A binder for this site on an archaeal DUF5611 domain-containing protein has to reconcile several kinds of chemistry. Nonpolar side chains lie where the target's strands meet a helix, bordered by exposed backbone groups, an acidic residue and several basic ones. The binder, a 70-residue helical minibinder, must cover nonpolar surface without leaving the neighboring polar groups short of partners.

Target sequence: MRNYEVKRGHGKTLEKGGLRKRLAEVFDGVSDKGDWHVASYGALQQVTVRMVSKTEIELDSQLDTTASLEVATDTHKRFNKFLEIVTGFTAKQRNTRAKAKAKAEAKAAAAQENGD

Starting binder sequence: QKSIFEFFFERSDEFDDDDVEAMIRFAWRMNRLIENQGISAEEAFRILISRLSGKQKEKAERFYREFRRQ

Folding the sequences together gives this model.
Amino acid sequence: MRNYEVKRGHGKTLEKGGLRKRLAEVFDGVSDKGDWHVASYGALQQVTVRMVSKTEIELDSQLDTTASLEVATDTHKRFNKFLEIVTGFTAKQRNTRAKAKAKAEAKAAAAQENGD
Amino acid sequence: QKSIFEFFFERSDEFDDDDVEAMIRFAWRMNRLIENQGISAEEAFRILISRLSGKQKEKAERFYREFRRQ
């Protein structure tokens, strides 16, 4: 289970069924379970996603551990395509933001250790 | 609990683009050793990490450390 940041202003594209529509465009077999939208594709036995807020989605994945490397690689590319579409950030932008967050957390942890 | 393969999928954006292919292969191979041969994640990691060097080895070590914390 992981949360992904949605680019400010992009969340409107996900409201009122937009997230479900994007899941259906990228993956197969879309269905609903409460607020969660459920799909599958390739090595993804199940991917479940919901909109937490206009700036945040929550996603869980279950993989077929018997999938070939070729299928797993293709599935990963499609998974990244989905994340780009729904978050408004490329994988590179998410990587840059993740590095900045990790650096900030390291600074906060060091400050707390030395703090008053 | 997430398998190491599932854990990688959800966190793959923490790797540079040029490392992603190597790391998906690493995570996939770990998964195959664990699931097919029934060895521990620690033993699978020890076997596979010896094939990595430099920056990729450091990133795989950090990734595995995070995986163990879940």
């Amino acid at each position: 289970m992981r949360n992904y940041e949605v680019k400010r202003g992009h969340g409107k594209t996900l409201e009122k069924g937009g997230l479900r529509k994007r899941l259906a465009e990228v993956f197969d077999g879309v269905s609903d379970k409460g607020d969660w939208h459920v799909a599958s594709y390739g090595a993804l036995q199940q991917v479940t996603v919901r909109m937490v807020s206009k700036t945040e989605i929550e996603l869980d994945s279950q993989l077929d551990t018997t999938a070939s490397l070729e299928v797993a690689t293709d599935t990963h590319k499609r998974f990244n395509k989905f994340l780009e579409i729904v978050t408004g950030f490329t994988a590179k932008q998410r990587n840059t933001r993740a590095k900045a967050k990790a650096k900030a957390e390291a600074k906060a942890a060091a400050a707390q250790e030395n703090g008053d | 609990q997430k398998s190491i393969f599932e854990f990688f999928f959800e966190r793959s954006d923490e790797f540079d683009d040029d490392d992603v292919e190597a790391m998906i292969r690493f995570a996939w191979r770990m998964n195959r050793l664990i699931e097919n041969q029934g060895i521990s994640a620690e033993e699978a990691f020890r076997i596979l990490i010896s094939r990595l060097s430099g920056k990729q080895k450091e990133k795989a070590e950090r990734f595995y450390r995070e995986f163990r914390r879940q």

All structures and binding outcomes here come from computation, not experiment. Each trial modifies the best design so far, and its replacements are carried forward only if the result ranks better.

## Trial 1: D13N/W28V

In the binder's first helix, D13 forms salt bridges with target R2 and R94. In the second, W28 lies against target S68 and L69 and hydrogen-bonds to the A67 backbone. The variant ranks worse than the starting design. N13 touches only target A91, and V28 only L69. Losing the charge, the indole ring or both could be responsible.

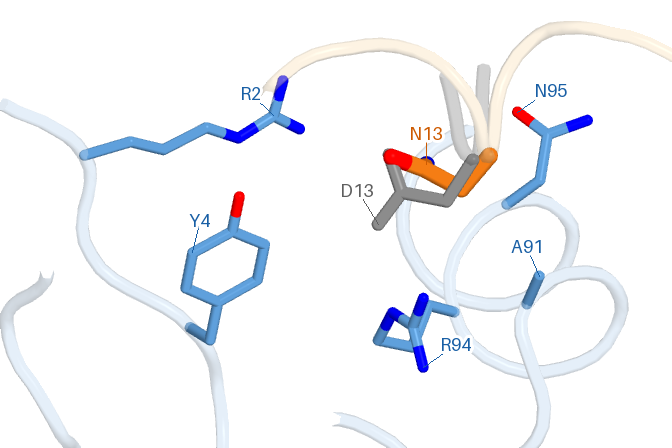
D13N near target R2, R94 and N95, with the old side chain in gray, the new one in orange and target residues in blue. These views use one predicted model apiece and draw its polar contacts as dashes; the text goes by what most predictions agree on, which may be fewer bonds.

## Trial 2: S12H/W28I

Binder S12 hydrogen-bonds to target H76, while W28 sits beside the A67 loop. The pair is predicted to be very damaging. H12 gains hydrogen bonds to target N80 and R94, but I28 retains only L69, and binder N31 loses its bond to the target T65 backbone. The new bonds apparently cannot offset a looser hold on that loop.

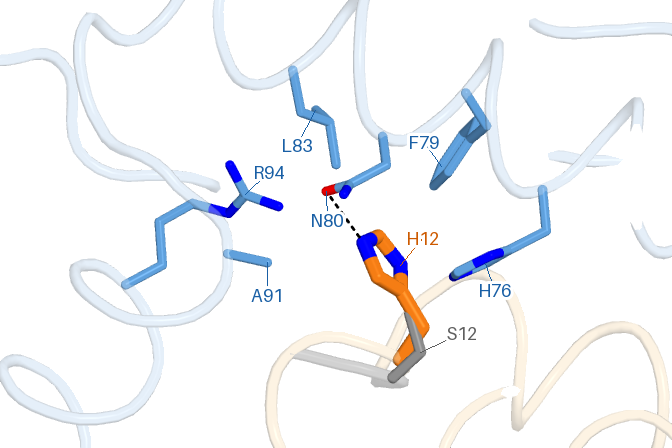
S12H among target H76, F79, N80 and R94.

## Trial 3: K2H/V20H

Near the binder's N-terminus, K2 pairs with target D60 and bonds to the S61 backbone; V20, in the second helix, grazes target H76. This design comes out behind in the prediction. H20 rests on H76 and bonds to target N80, but H2 finds no lasting partner, suggesting that the lost lysine contacts outweigh the gains.

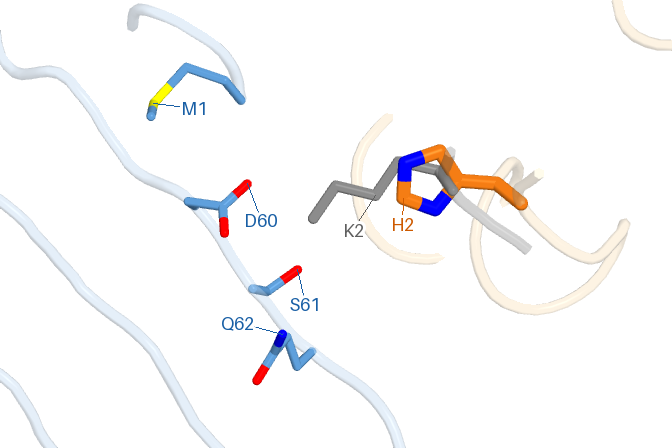
K2H beside target D60 and S61.

## Trial 4: E10W/F15T

Binder E10 makes hydrogen bonds with target M1, R2, Y4 and S61, and loop residue F15 bonds through its backbone to target N95. By the model, the variant is less likely to bind. W10 lies against target R2, L44, S61 and F79, while T15 only brushes A91. Binder K2 and E6 also lose polar contacts, so the bulky ring may disturb bonding along the target strand.

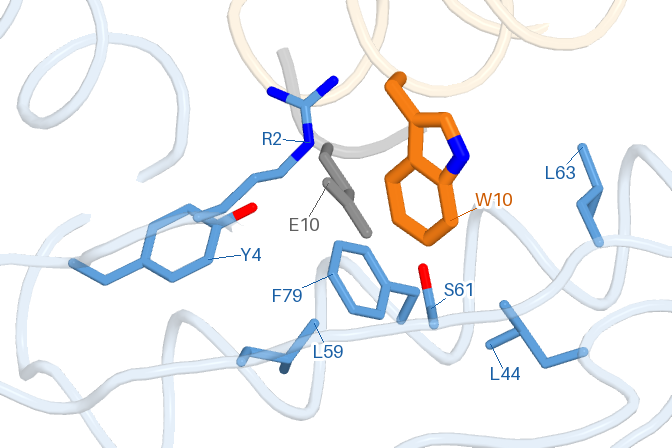
E10W with target R2, L44, S61 and F79.

## Trial 5: F5L/D17Q

F5, in the binder's first helix, covers target L63 and A72; D17, in the second, just reaches target K92. The result ranks better, and both replacements are kept. L5 still contacts L63, Q17 lightly touches target A91 and K92, and binder F8 now meets target H76. The smaller nonpolar side chain may let the helix settle differently, though neither replacement is tested alone.

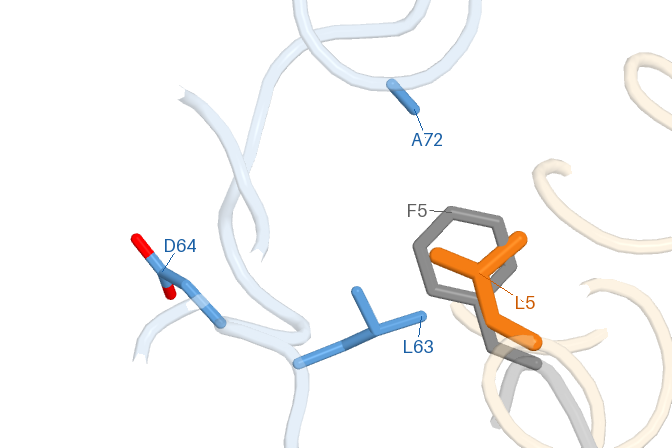
F5L next to target L63 and A72.

## Trial 6: E10Q/R11Y

Both binder residues sit near like charges: the hydrogen-bonding E10 near target D60, and R11 near target R2. The replacements are predicted to be tolerated, with no clear gain, and are not kept. Q10 retains only its backbone bond to R2, which Y11 hardly touches. Reduced repulsion may be canceled by lost hydrogen bonds.

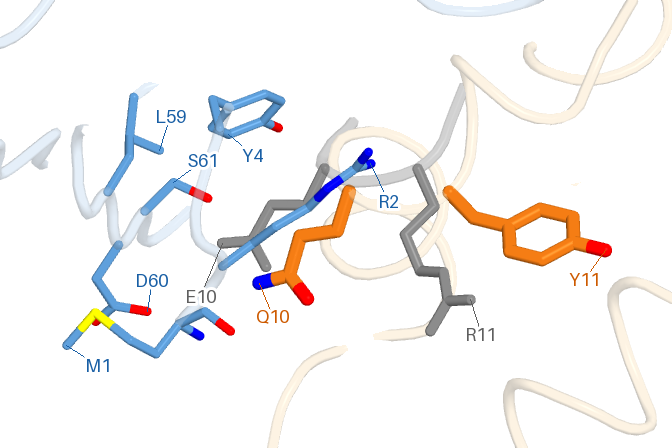
E10Q/R11Y near target R2, D60 and S61.

## Trial 7: F9S/Q17N

Binder F9 nests among target L63, T75, H76 and F79, whereas Q17 skims A91 and K92. The change is predicted to destabilize the complex greatly. S9 keeps only L63, N17 grazes target N80, and the binder shifts, losing bonds to target D60, S61 and L63. Emptying the space filled by the phenyl ring is the likeliest cause.

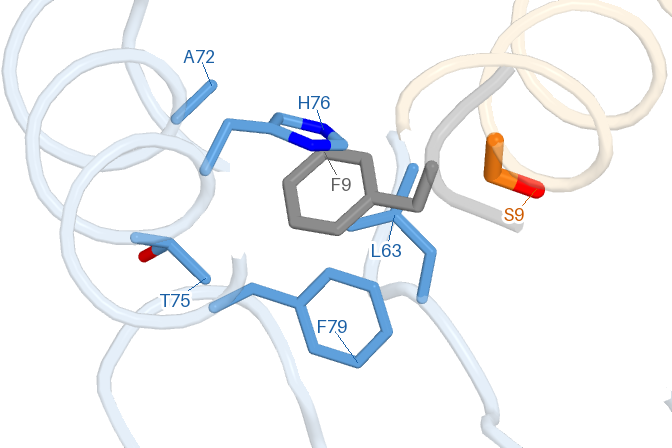
F9S among target L63, T75, H76 and F79.

## Trial 8: L5E/V20Y

Binder L5 rests on target L63, and V20 is at the fringe of target H76. This variant ranks far worse. Y20 gains packing and a hydrogen bond with H76, but E5 leaves L63 for target T65. A carboxylate is probably a poor cover for leucine, although the tyrosine's bulk could also contribute.

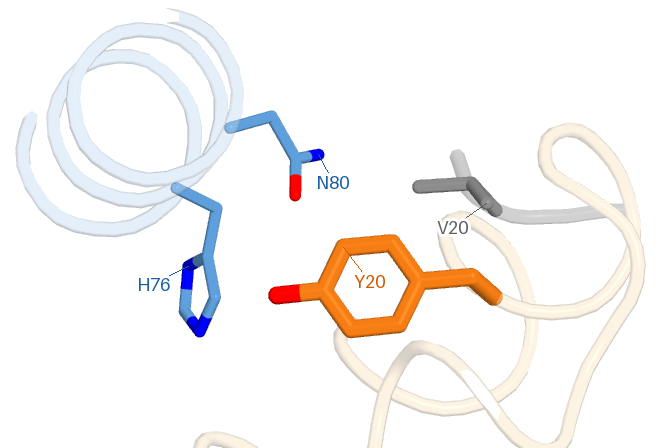
V20Y beside target H76 and N80.

## Trial 9: F9H/E35P

Binder F9 fills the hollow between target L63 and the helix bearing T75, while E35 leans on target T65. The design falls far behind in the prediction. H9 contacts target L44, L63 and F79 but loses T75 and H76, and P35 has no stable contact. Histidine may be too polar here, and proline may distort the binder's second helix.

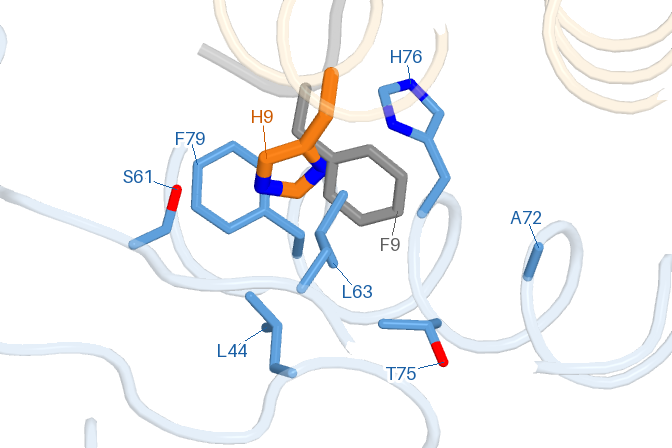
F9H with target L44, L63, T75, H76 and F79.

## Trial 10: E6T/E10Q

Binder E6 touches target Q62 and L63 and bonds to the L63 backbone; E10 makes its hydrogen bonds close to target D60. Together the replacements are predicted to be advantageous, and they are carried forward. T6 preserves the L63 bond, and Q10 bonds to target S61 and, through its backbone, R2. Less negative charge near D60 plausibly helps. Since E10Q brings no gain alongside R11Y, its partner replacement seems to matter.

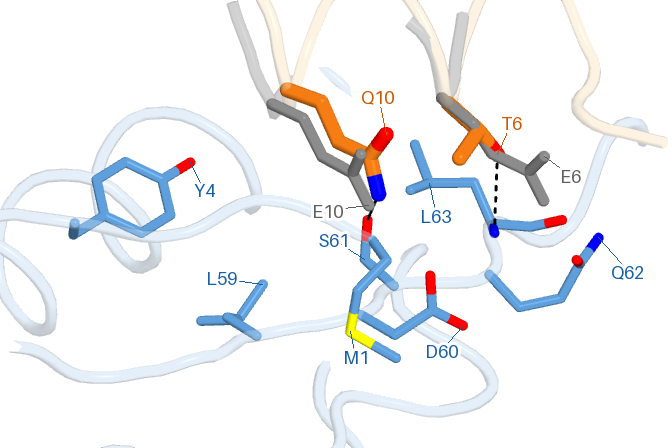
E6T/E10Q along target D60, S61, Q62 and L63.

## Trial 11: Q10Y/R32F

Binder Q10 bonds to target R2 and S61, and R32 to the backbone of target T66. The model makes this variant much less likely to bind. Y10 keeps both partners, but F32 has no consistent contact, and binder T6, D13 and F15 lose hydrogen bonds. Fitting a ring at position 10 may strain neighboring contacts, adding to the loss at T66.

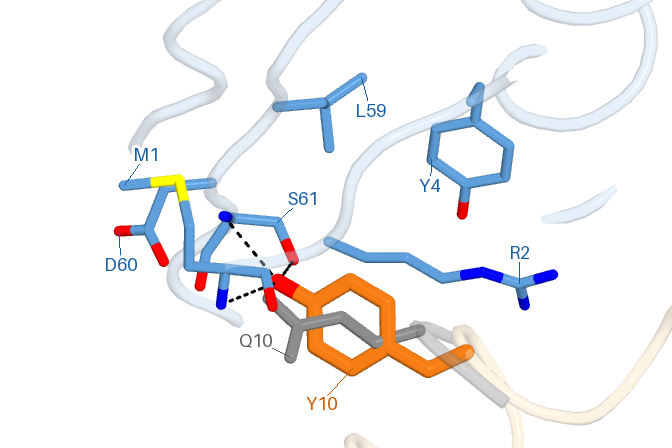
Q10Y near target R2, D60 and S61.

## Trial 12: Q10N/D13W

Binder Q10 reaches target R2 and S61, while D13 pairs with target R2 and R94. The variant ranks far worse. The model cannot place it on the target reliably, so no new contacts can be read to explain the result.

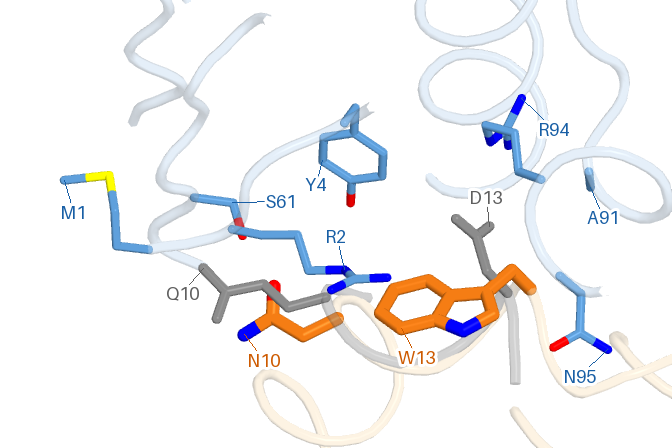
Q10N/D13W with target R2, S61, R94 and N95.

## Trial 13: R25K/E35K

Along the binder's second helix, R25 brushes target L69 and E35 lies against T65. The pair is predicted to destabilize the complex. K25 sits more closely on L69, but K35 only skims target T65 and T66. Binder K2, T6 and F8 lose contacts too, which hints at a wider adjustment that the local changes do not explain.

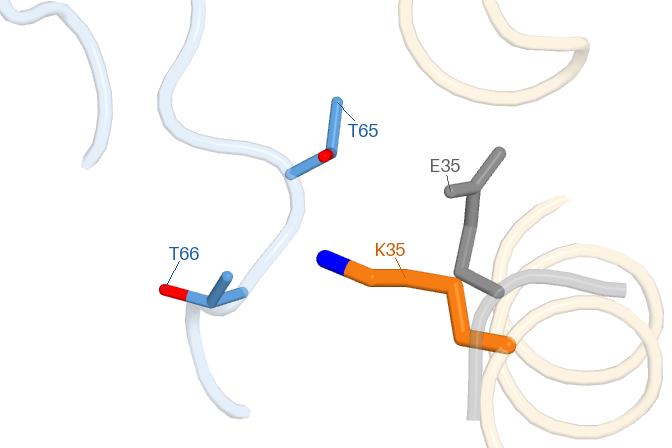
E35K near target T65 and T66, with the old binder overlaid on the new pose.

## Trial 14: F15L/Q17Y

The backbone of binder F15 bonds to target N95, and Q17 lightly touches A91 and K92. This design comes out behind in the prediction. L15 preserves the bond, while Y17 has no regular partner. Farther away, binder K2 loses its salt bridge, T6 its hydrogen bond and F9 its contact with target F79, so the cost may be indirect.

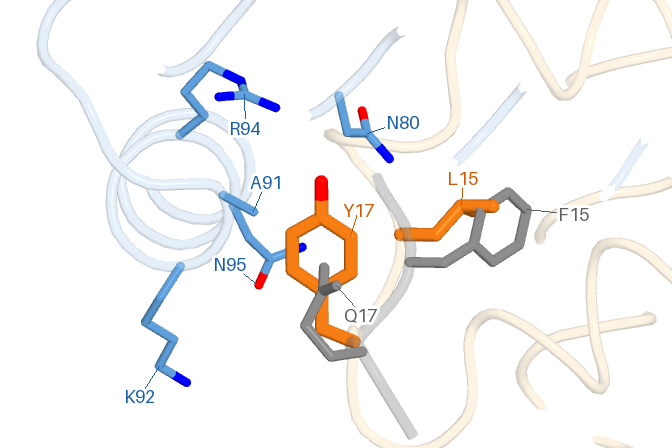
F15L/Q17Y near target A91, K92 and N95.

## Trial 15: F9L/R25N

Binder F9 contacts target L63, T75, H76 and F79; R25 barely reaches L69. The replacements are predicted to be highly damaging. L9 gains target L44 but loses T75, and N25 stays marginal. Nonpolar character alone may be insufficient at position 9, though asparagine's low helix propensity could also count.

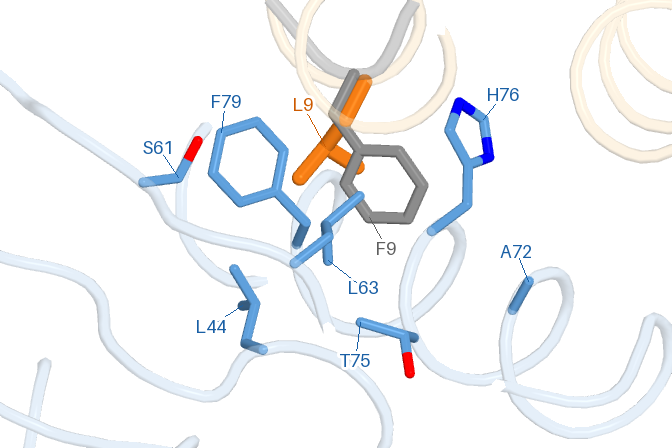
F9L among target L44, L63, T75, H76 and F79.

## Trial 16: L5N/Q10R

Binder L5 covers target L63, and Q10 bonds to target R2 and S61. The result ranks far worse. R10 forms a salt bridge with target D60, but binder K2 loses its own, and N5 scarcely touches L63. The design appears to trade one ion pair for another while giving up nonpolar packing.

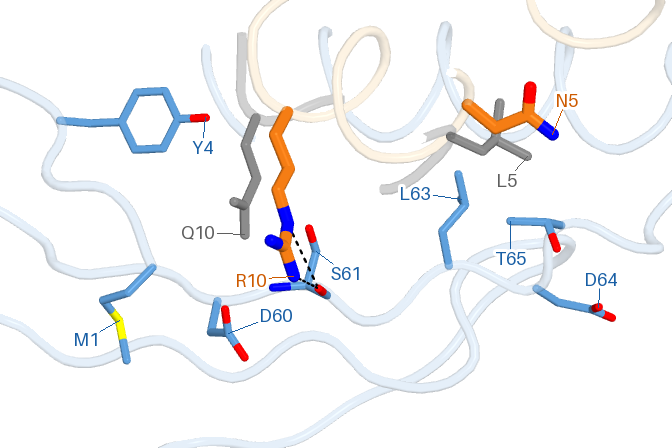
L5N/Q10R beside target D60, S61 and L63.

## Trial 17: D13E/F15H

Binder D13 pairs with target R2 and R94, and both D13 and F15 bond through their backbones to target N95. Binding becomes much less likely, by the model. E13 keeps the R2 bridge but loses R94, H15 loses steady contact, and both bonds to N95 vanish. Side-chain length at position 13 may matter as well as charge.

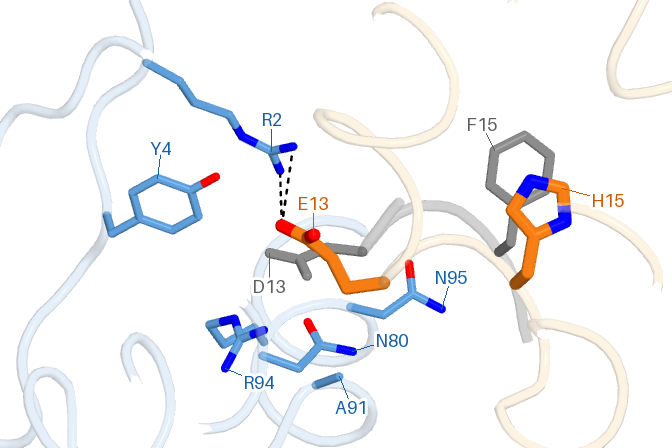
D13E/F15H near target R2, R94 and N95.

## Trial 18: E14D/I24L

Binder E14 makes a backbone bond to target N95, and I24 rests against target H76. The pair is predicted to stabilize the complex and is kept. D14 takes over the salt bridge to target R2 from binder D13, which retains R94. L24 meets target T73, and binder F9 gains L44. Giving each arginine its own aspartate may help, as may the altered packing.

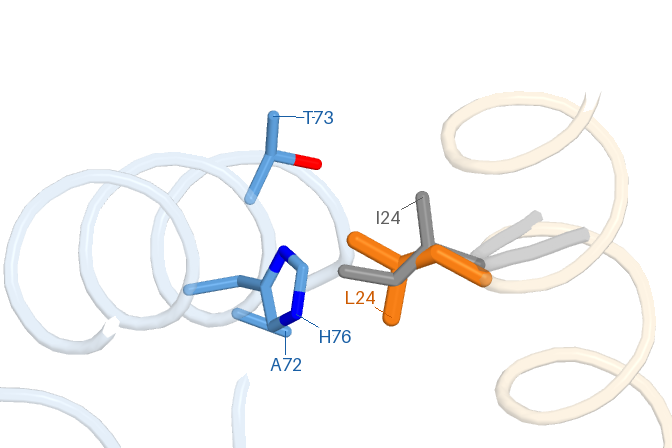
I24L beside target A72, T73 and H76.

## Trial 19: D14L/W28F

Binder D14 pairs with target R2, while W28 contacts target A67, S68 and L69. The variant lands far behind in the prediction. L14 only grazes target N95 and K99, leaving R2 to binder D13 again. F28 preserves the packing but lacks the indole NH to bond with A67. Either lost polar interaction could contribute.

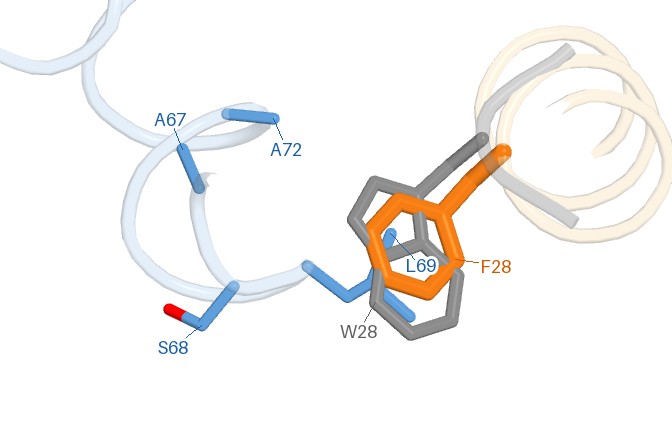
W28F against target A67, S68 and L69.

## What the predictions favor

The best design overall comes from trial 18. It carries F5L/E6T/E10Q/E14D/D17Q/I24L, ranks far better than the start and has a confidently predicted interface.

Final binder sequence: QKSILTFFFQRSDDFDQDDVEAMLRFAWRMNRLIENQGISAEEAFRILISRLSGKQKEKAERFYREFRRQ

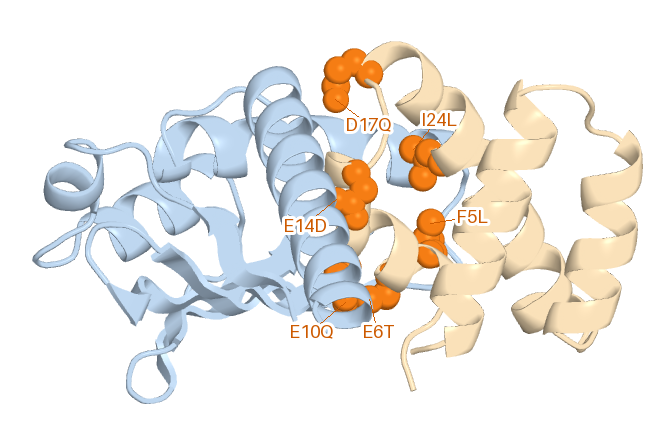
The final complex, with the target in pale blue, the binder in pale orange and side chains that differ from the start as orange spheres.

Because replacements come in pairs, preferences at single positions are inferences. At the nonpolar center, the predictions favor phenylalanine at binder position 9, surrounded by target L44, L63, T75, H76 and F79, with leucine at position 5 covering L63. On the second helix they favor leucine at 24 against target T73, and tryptophan at 28, which both packs against the target and bonds to its A67 backbone.

Around that center, they favor lysine at binder position 2 for target D60, and neutral hydrogen-bonding residues, threonine at 6 and glutamine at 10, facing exposed target backbone. Aspartates at 13 and 14 pair with target R94 and R2, while the unvaried binder D16 pairs with K99.

The predictions argue against polar side chains at binder position 5, smaller ones at 9 or 28, bulky ones at 10, and any of the tested substitutes for aspartate at 13. New peripheral contacts, such as those from position 20, do not rescue designs that give up these anchors.